Interviewer: The target is the nucleotidyltransferase domain-containing protein from Eubacteriales.
Target sequence: MDTNVLNELVEGILDIFNTQVIRIVLYGSYAKGTNTSESDVDVALLLNGNLNERTEDKLPDLVVDLNLKYDKVFSVIDIDYAFFLMRK
Starting minibinder, the first reference: MKLLAKLLKLIKKLKKLKDALVKSIETNKTDEGVNTTIITEITRIFRRILRLATTITKKMKRKGDTTAKTIQELTRKIQKKFRRMLRPYIAIIV

Predicted structure:
Amino acid sequence: MDTNVLNELVEGILDIFNTQVIRIVLYGSYAKGTNTSESDVDVALLLNGNLNERTEDKLPDLVVDLNLKYDKVFSVIDIDYAFFLMRK
Amino acid sequence: MKLLAKLLKLIKKLKKLKDALVKSIETNKTDEGVNTTIITEITRIFRRILRLATTITKKMKRKGDTTAKTIQELTRKIQKKFRRMLRPYIAIIV
């Protein structure tokens, strides 16, 4: 996968969520190393704090724009960081 | 159009899987294997929807067809619902 595309996704996410972003994680085929050029890009977004109605719409917009620009399928799912910590 | 009909079929399938997951949680709260299977299928169908919607939108934009905007809005709404649905269960698939 082109690192420029991934960087653009990360920059877009940081522009939307800024300090709420704790970690951005690849999972699925990319995490397992079974990905191909046709594989979807599964992204987990660890966020701090409550969901914001305004930013909730911006993330799908970013994903749609990047999917069209690069003919890729980014699937972005957010995770509550407090919940993630409780798993440990 | 043939691609649009396929997209609508996938959206219907996603809605059925969501209903199946809700029902499964209500009746089989402790059976993680069944819920994981349904969540995995939901994720698979969602990815197919995103791919097909992207293809359709590109074709419509090339023709100057304003339906492209409608498909983009539909895709955005589905992504938002998908994220909300999976948030409690994401630890299973990540």

Designer: Every call on binding here rests on a computer's prediction of the interface, and the structures are modelled too; nothing has been measured.

Interviewer: The first step makes three swaps: p.Leu50Gln, p.Gln72Lys and p.Gln79Val. If the reference acquires them, which direction would binding move?

Designer: Leu50, on the binder's helix 2, packs against target Val73 and Ser75. On helix 3, Gln72 touches target Val64 and Leu68, and Gln79 touches Pro60 and Val63. Upward, most likely: the trio is predicted to bind better and becomes the reference. Gln50 now hydrogen-bonds target Asn67, Lys72 adds a salt bridge to Asp65, and Val79 keeps its greasy neighbors. The new charge pairing may help, but the three swaps can't be separated.

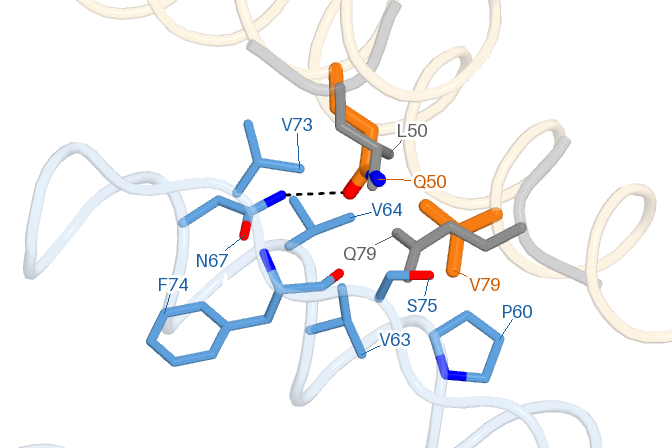
Close-up of p.Leu50Gln and p.Gln79Val, old side chains gray and new ones orange, with target Pro60, Val63, Val64, Asn67, Val73, Phe74 and Ser75 in blue. The close-ups each come from a single predicted structure, whose polar contacts are dashed; only those that persist from model to model count as bonds in the text.

Interviewer: Next, p.Lys58Leu. Does it confer improved recognition of the target?

Designer: Lys58, on helix 2, forms a salt bridge with target Asp71. No; predicted recognition is about the same, and the reference stands. Leu58 lies against target Leu68 and Asp71 instead. Perhaps contact with Leu68 makes up for the lost charge pairing.

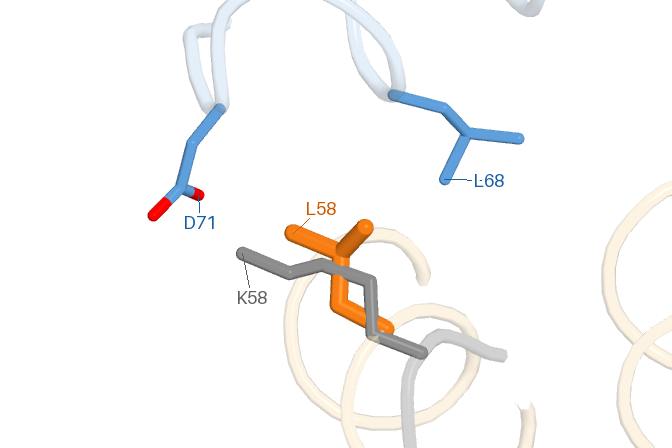
Close-up of p.Lys58Leu beside target Leu68 and Asp71.

Interviewer: Now p.Lys61Pro, also on helix 2. Would ordering it give me a better binder than I have now?

Designer: Lys61 only grazes target Leu68. No, a worse binder is the prediction, so the reference stays. Pro61 has no lasting contact with the target. Proline fits poorly inside a helix, so the likelier harm is to the binder's own shape.

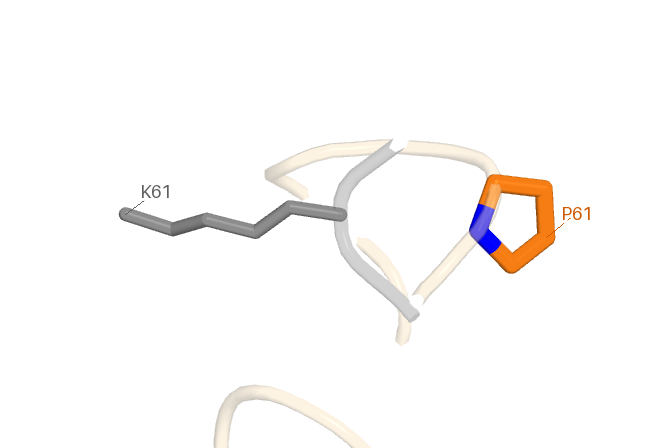
Close-up of p.Lys61Pro, with the old binder laid onto the new pose and no target residue near enough to be drawn.

Interviewer: The next step pairs p.Lys58Glu with p.Ile90Leu. What is your best estimate: does the pair strengthen, weaken or preserve binding?

Designer: Lys58 pairs with target Asp71, while Ile90, on helix 3, packs against target Ile77 and Ile79. It weakens binding, and by a wide margin, by this estimate; the reference is kept. The model can't place the new side chains reliably, so there are no new contacts to read. Glu58 would put a negative charge near Asp71, a plausible problem, but the pair doesn't show which swap does the damage.

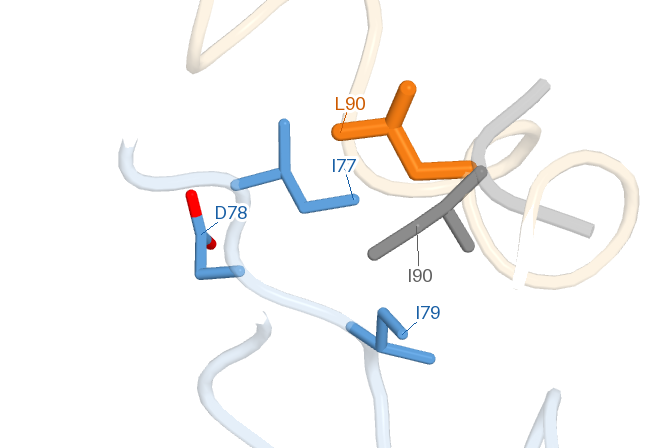
Close-up of p.Ile90Leu with target Ile77, Asp78 and Ile79.

Interviewer: Evaluate the effect of p.Arg83Leu on the affinity of the binder for the target.

Designer: Arg83, on helix 3, has salt bridges to target Glu56 and Asp78 and packs on Leu59. There is no discernible effect on predicted affinity, so the reference holds. Leu83 stays on Leu59 and adds Ile77. Greasy contact may be standing in for the lost charge pairs.

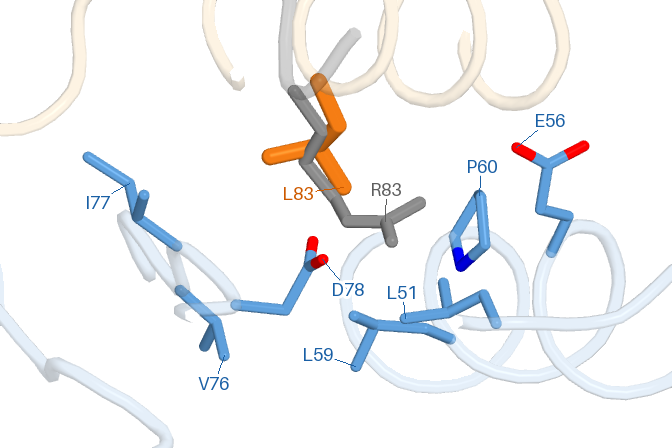
Close-up of p.Arg83Leu with target Leu51, Glu56, Leu59, Pro60, Val76, Ile77 and Asp78.

Interviewer: Three swaps on helix 3 come next: p.Lys72Tyr, p.Lys80Met and p.Phe82Tyr. If the reference takes them on, which way would binding move?

Designer: Lys72 touches target Val64 and Leu68 and pairs with Asp65. Lys80 packs on Glu56 and Pro60 and pairs with Asp57. Phe82 packs on Ile77. Downward, most likely, and steeply, so the reference is unchanged. The model gives no dependable placement for the new side chains. Two positive charges facing acidic residues are gone, a likely cost, though no single swap can be blamed.

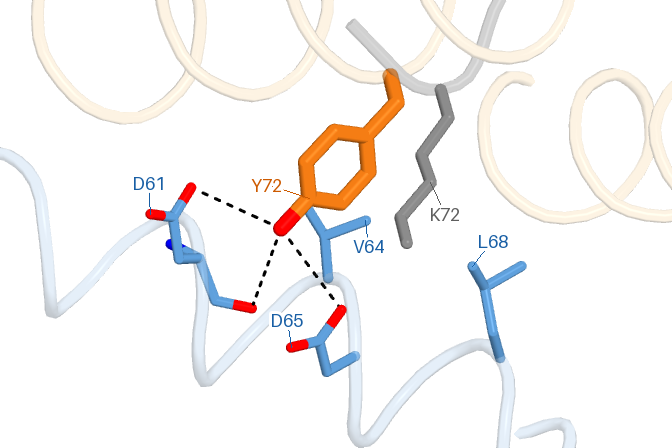
Close-up of p.Lys72Tyr with target Asp61, Val64, Asp65 and Leu68.

Interviewer: Back to helix 2 with p.Lys58His. Does it improve recognition of the target?

Designer: Lys58 still has its salt bridge to target Asp71. No; recognition is predicted to be essentially unaffected, and the reference remains. The His58 side chain hydrogen-bonds the backbone of target Leu68 and rests on Leu68 and Asp71. Those contacts may offset the missing salt bridge.

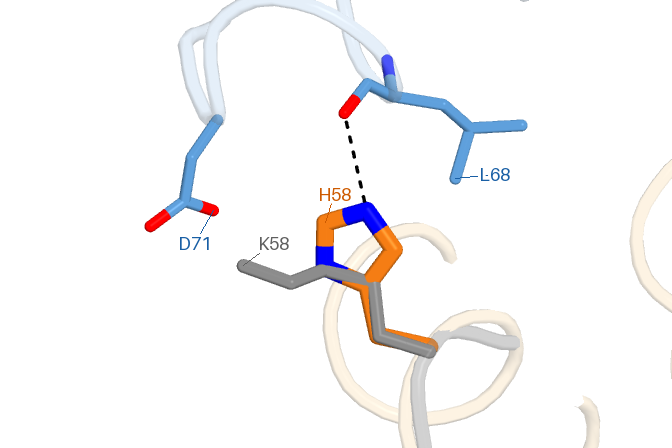
Close-up of p.Lys58His with target Leu68 and Asp71.

Interviewer: Next, p.Gln50Asn, p.Arg87Asn and p.Ile93Met together. Would ordering them give me a better binder?

Designer: Gln50 hydrogen-bonds target Asn67 and packs on Val73. On helix 3, Arg87 pairs with target Glu56 and Asp78 and packs on Leu51, and Ile93 packs on Tyr27. No, a far worse binder is predicted, and the reference stays put. The new side chains have no trustworthy position. Asn87 is shorter and uncharged, so it can't replace Arg87's salt bridges; that may matter, but the other two swaps could contribute.

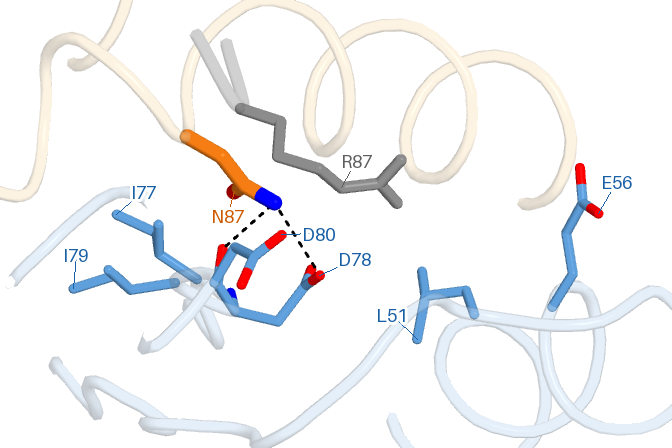
Close-up of p.Arg87Asn with target Leu51, Glu56, Ile77, Asp78, Ile79 and Asp80.

Interviewer: Then p.Thr54Ile, on helix 2. Does it strengthen, weaken or preserve binding, at your best estimate?

Designer: Thr54 packs on target Leu68. It strengthens binding, by this estimate, and the design carrying it is the new reference. Ile54 touches both Asn67 and Leu68. A larger, greasier side chain probably suits Leu68 better.

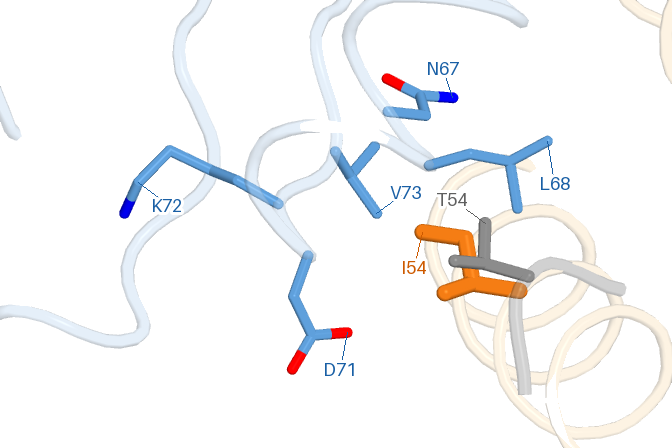
Close-up of p.Thr54Ile with target Asn67, Leu68, Asp71, Lys72 and Val73.

Interviewer: Evaluate the effect of p.Thr75Ala on affinity.

Designer: Thr75, on helix 3, packs on target Val64. Predicted affinity increases, and this swap is carried forward. Yet Ala75 itself has only a faint touch on Val64. Elsewhere, binder Glu32 gains a salt bridge to target Arg87, while Gln50 loses its hydrogen bond to Asn67. The local contacts don't explain the gain.

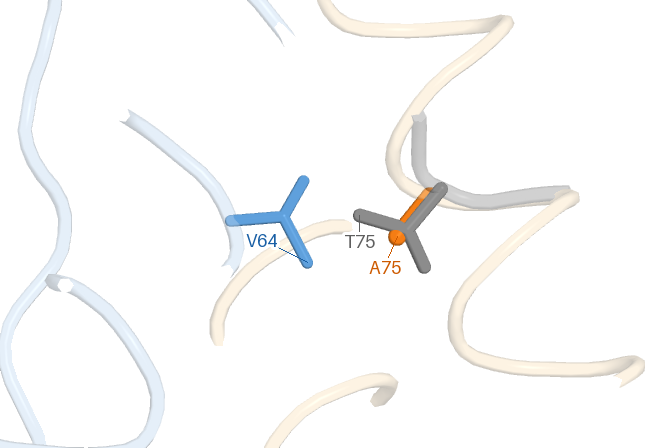
Close-up of p.Thr75Ala with target Val64.

Interviewer: Position 58 again, now p.Lys58Arg. If the reference acquires it, which direction would binding move?

Designer: In this reference, Lys58 pairs with target Asp71, packs on Leu68 and hydrogen-bonds Leu68's backbone through its side chain. Probably nowhere; the prediction is roughly flat, and the reference stays. Arg58 keeps the salt bridge and the hydrogen bond, but packs on Asp71 rather than Leu68. The preserved positive charge is a reasonable explanation.

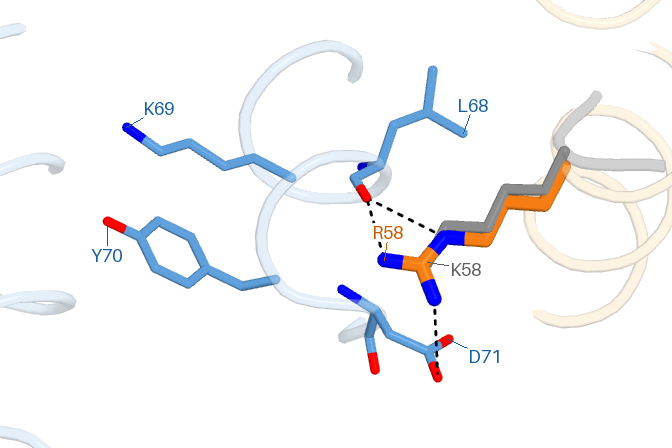
Close-up of p.Lys58Arg with target Leu68, Lys69, Tyr70 and Asp71.

Interviewer: Now p.Ile92Ala, near the end of helix 3. Does it confer improved recognition?

Designer: Ile92 just brushes target Arg87. No, predicted recognition worsens, and the reference is retained. Ala92 has no steady contact with the target, and binder Glu32 loses its salt bridge to target Arg87. So little direct contact is at stake that the cause remains unclear.

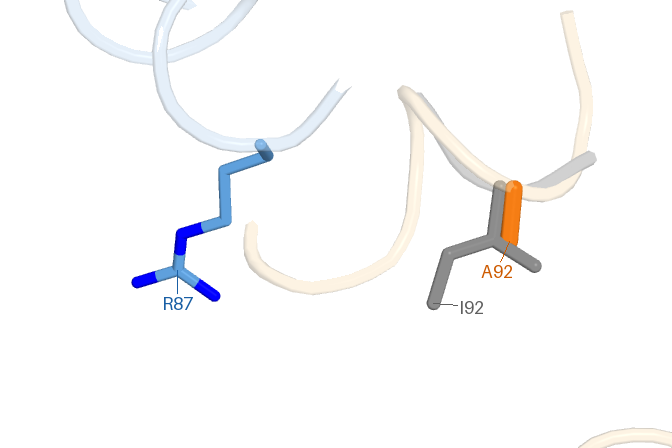
Close-up of p.Ile92Ala with target Arg87.

Interviewer: The next step joins p.Arg76Lys and p.Arg83Gly, both on helix 3. Would ordering the pair give me a better binder?

Designer: Arg76 pairs with target Asp57 and Asp61 and packs on Pro60, Asp61 and Val64. Arg83 pairs with Glu56 and Asp78 and packs on Leu59, Pro60 and Ile77. Yes, a better binder is predicted, and the pair enters the reference. Lys76 keeps its packing and the Asp61 salt bridge, but Gly83 merely skims Ile77. The contacts lost outnumber those gained, so they don't account for the result, and neither swap can claim it.

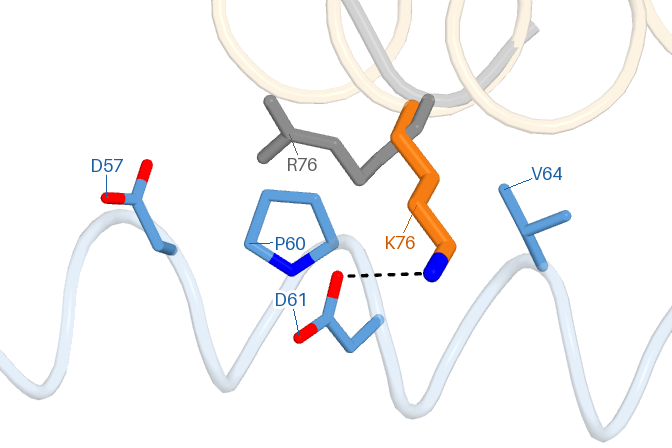
Close-up of p.Arg76Lys with target Asp57, Pro60, Asp61 and Val64.

Interviewer: At the binder's C-terminal end, p.Val94Phe. Does it strengthen, weaken or preserve binding?

Designer: Val94, in a loop, packs on target Tyr27 and Phe84, and its backbone hydrogen-bonds target Lys88. It weakens binding, by this estimate, leaving the reference as it was. Phe94 keeps Tyr27 but trades Phe84 for Ile79, and its backbone bond moves to target Arg87. The bulkier ring probably can't settle where valine does.

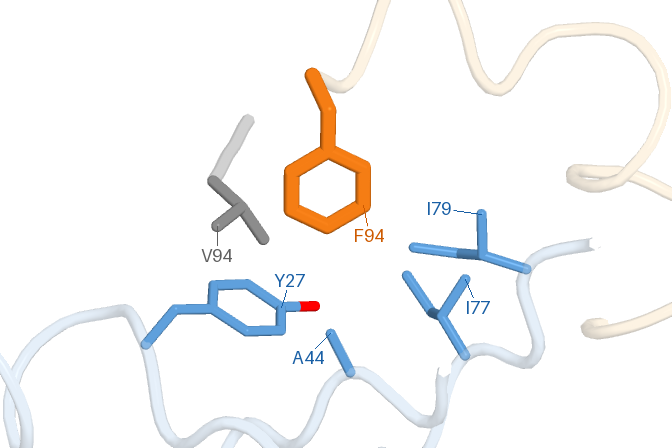
Close-up of p.Val94Phe, with the old binder laid onto the new pose and target Tyr27, Ala44, Ile77 and Ile79 drawn.

Interviewer: And the smaller option, p.Val94Ala? Evaluate its effect on affinity.

Designer: The same valine contacts are at stake: Tyr27, Phe84 and the backbone bond to Lys88. Predicted affinity decreases sharply, so valine stays in the reference. Ala94 retains only Phe84. It is probably too small to fill the space.

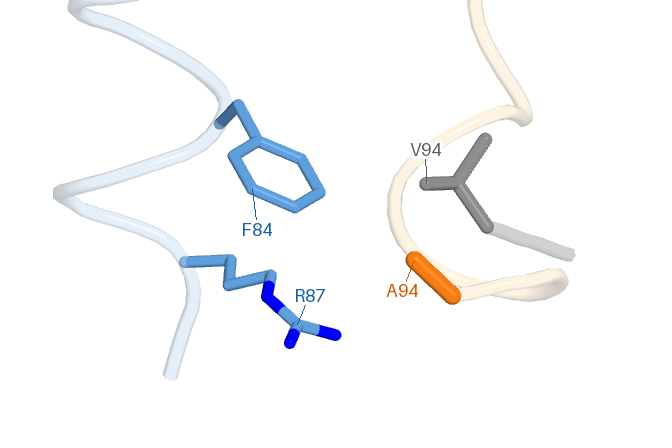
Close-up of p.Val94Ala, with the old binder laid onto the new pose and target Phe84 and Arg87 drawn.

Interviewer: Next, p.Arg87Tyr on helix 3. Which direction would binding move?

Designer: The Arg87 side chain has a salt bridge to target Asp78, hydrogen-bonds that residue's backbone, and packs on Asp78 and Ile79. Downward, most likely, and by a lot; the reference keeps its arginine. Tyr87 packs on Asp78, Ile79 and Asp80 but has no positive charge to pair with Asp78, which is the likely reason.

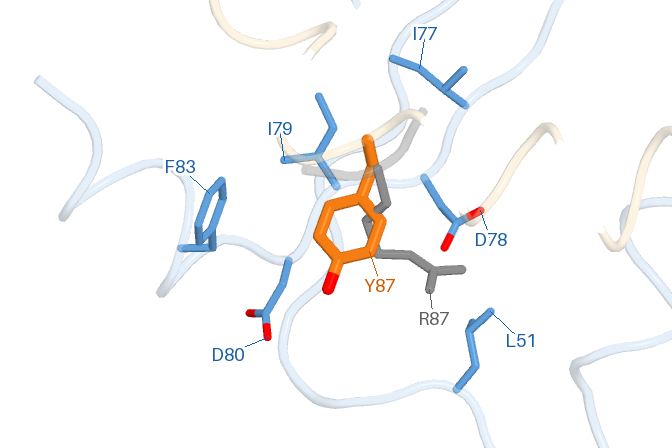
Close-up of p.Arg87Tyr with target Leu51, Ile77, Asp78, Ile79, Asp80 and Phe83.

Interviewer: So which design finishes on top?

Designer: The one that took in p.Arg76Lys and p.Arg83Gly. It also carries p.Leu50Gln, p.Gln72Lys, p.Gln79Val, p.Thr54Ile and p.Thr75Ala, and is predicted to bind far better than the starting design.
Best design: MKLLAKLLKLIKKLKKLKDALVKSIETNKTDEGVNTTIITEITRIFRRIQRLAITITKKMKRKGDTTAKTIKELAKKIVKKFGRMLRPYIAIIV

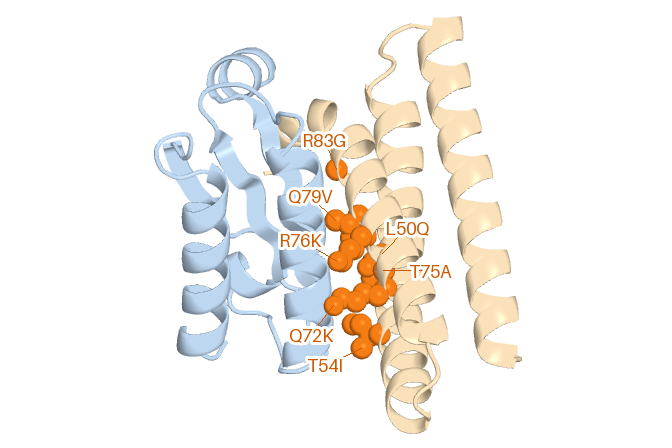
The whole complex, target pale blue and binder pale orange, with the side chains that differ from the start as orange spheres.

Interviewer: What does this target want from a binder?

Designer: The predictions favor positive side chains facing its acidic patches, with greasy ones between them. Arg87 is the clearest case: tyrosine alone costs a great deal, and asparagine appears in a failing trio. Lys72, Lys76 and Lys80 face Asp65, Asp61, and Glu56 with Asp57, though they were only tested alongside other swaps.

For greasy contacts, position 54 favors isoleucine over threonine against Leu68. Position 94 wants valine: phenylalanine is too much, alanine far too little. Phe82 and Ile90 sit on Ile77, and Ile90 also reaches Ile79, but their replacements failed only in company, so their importance is less certain.

Some positions are forgiving. At 58, lysine, leucine, histidine and arginine are predicted to be about equal; glutamate appears only in a failing pair, so a negative charge beside Asp71 is a risk worth avoiding. At 83, leucine matches arginine, and glycine sits in a winning pair, so a charge there seems dispensable.

Finally, look beyond direct contacts. Alanine is favored at 75 despite touching less, while proline at 61 and alanine at 92 are both predicted to hurt where the original side chain hardly met the target.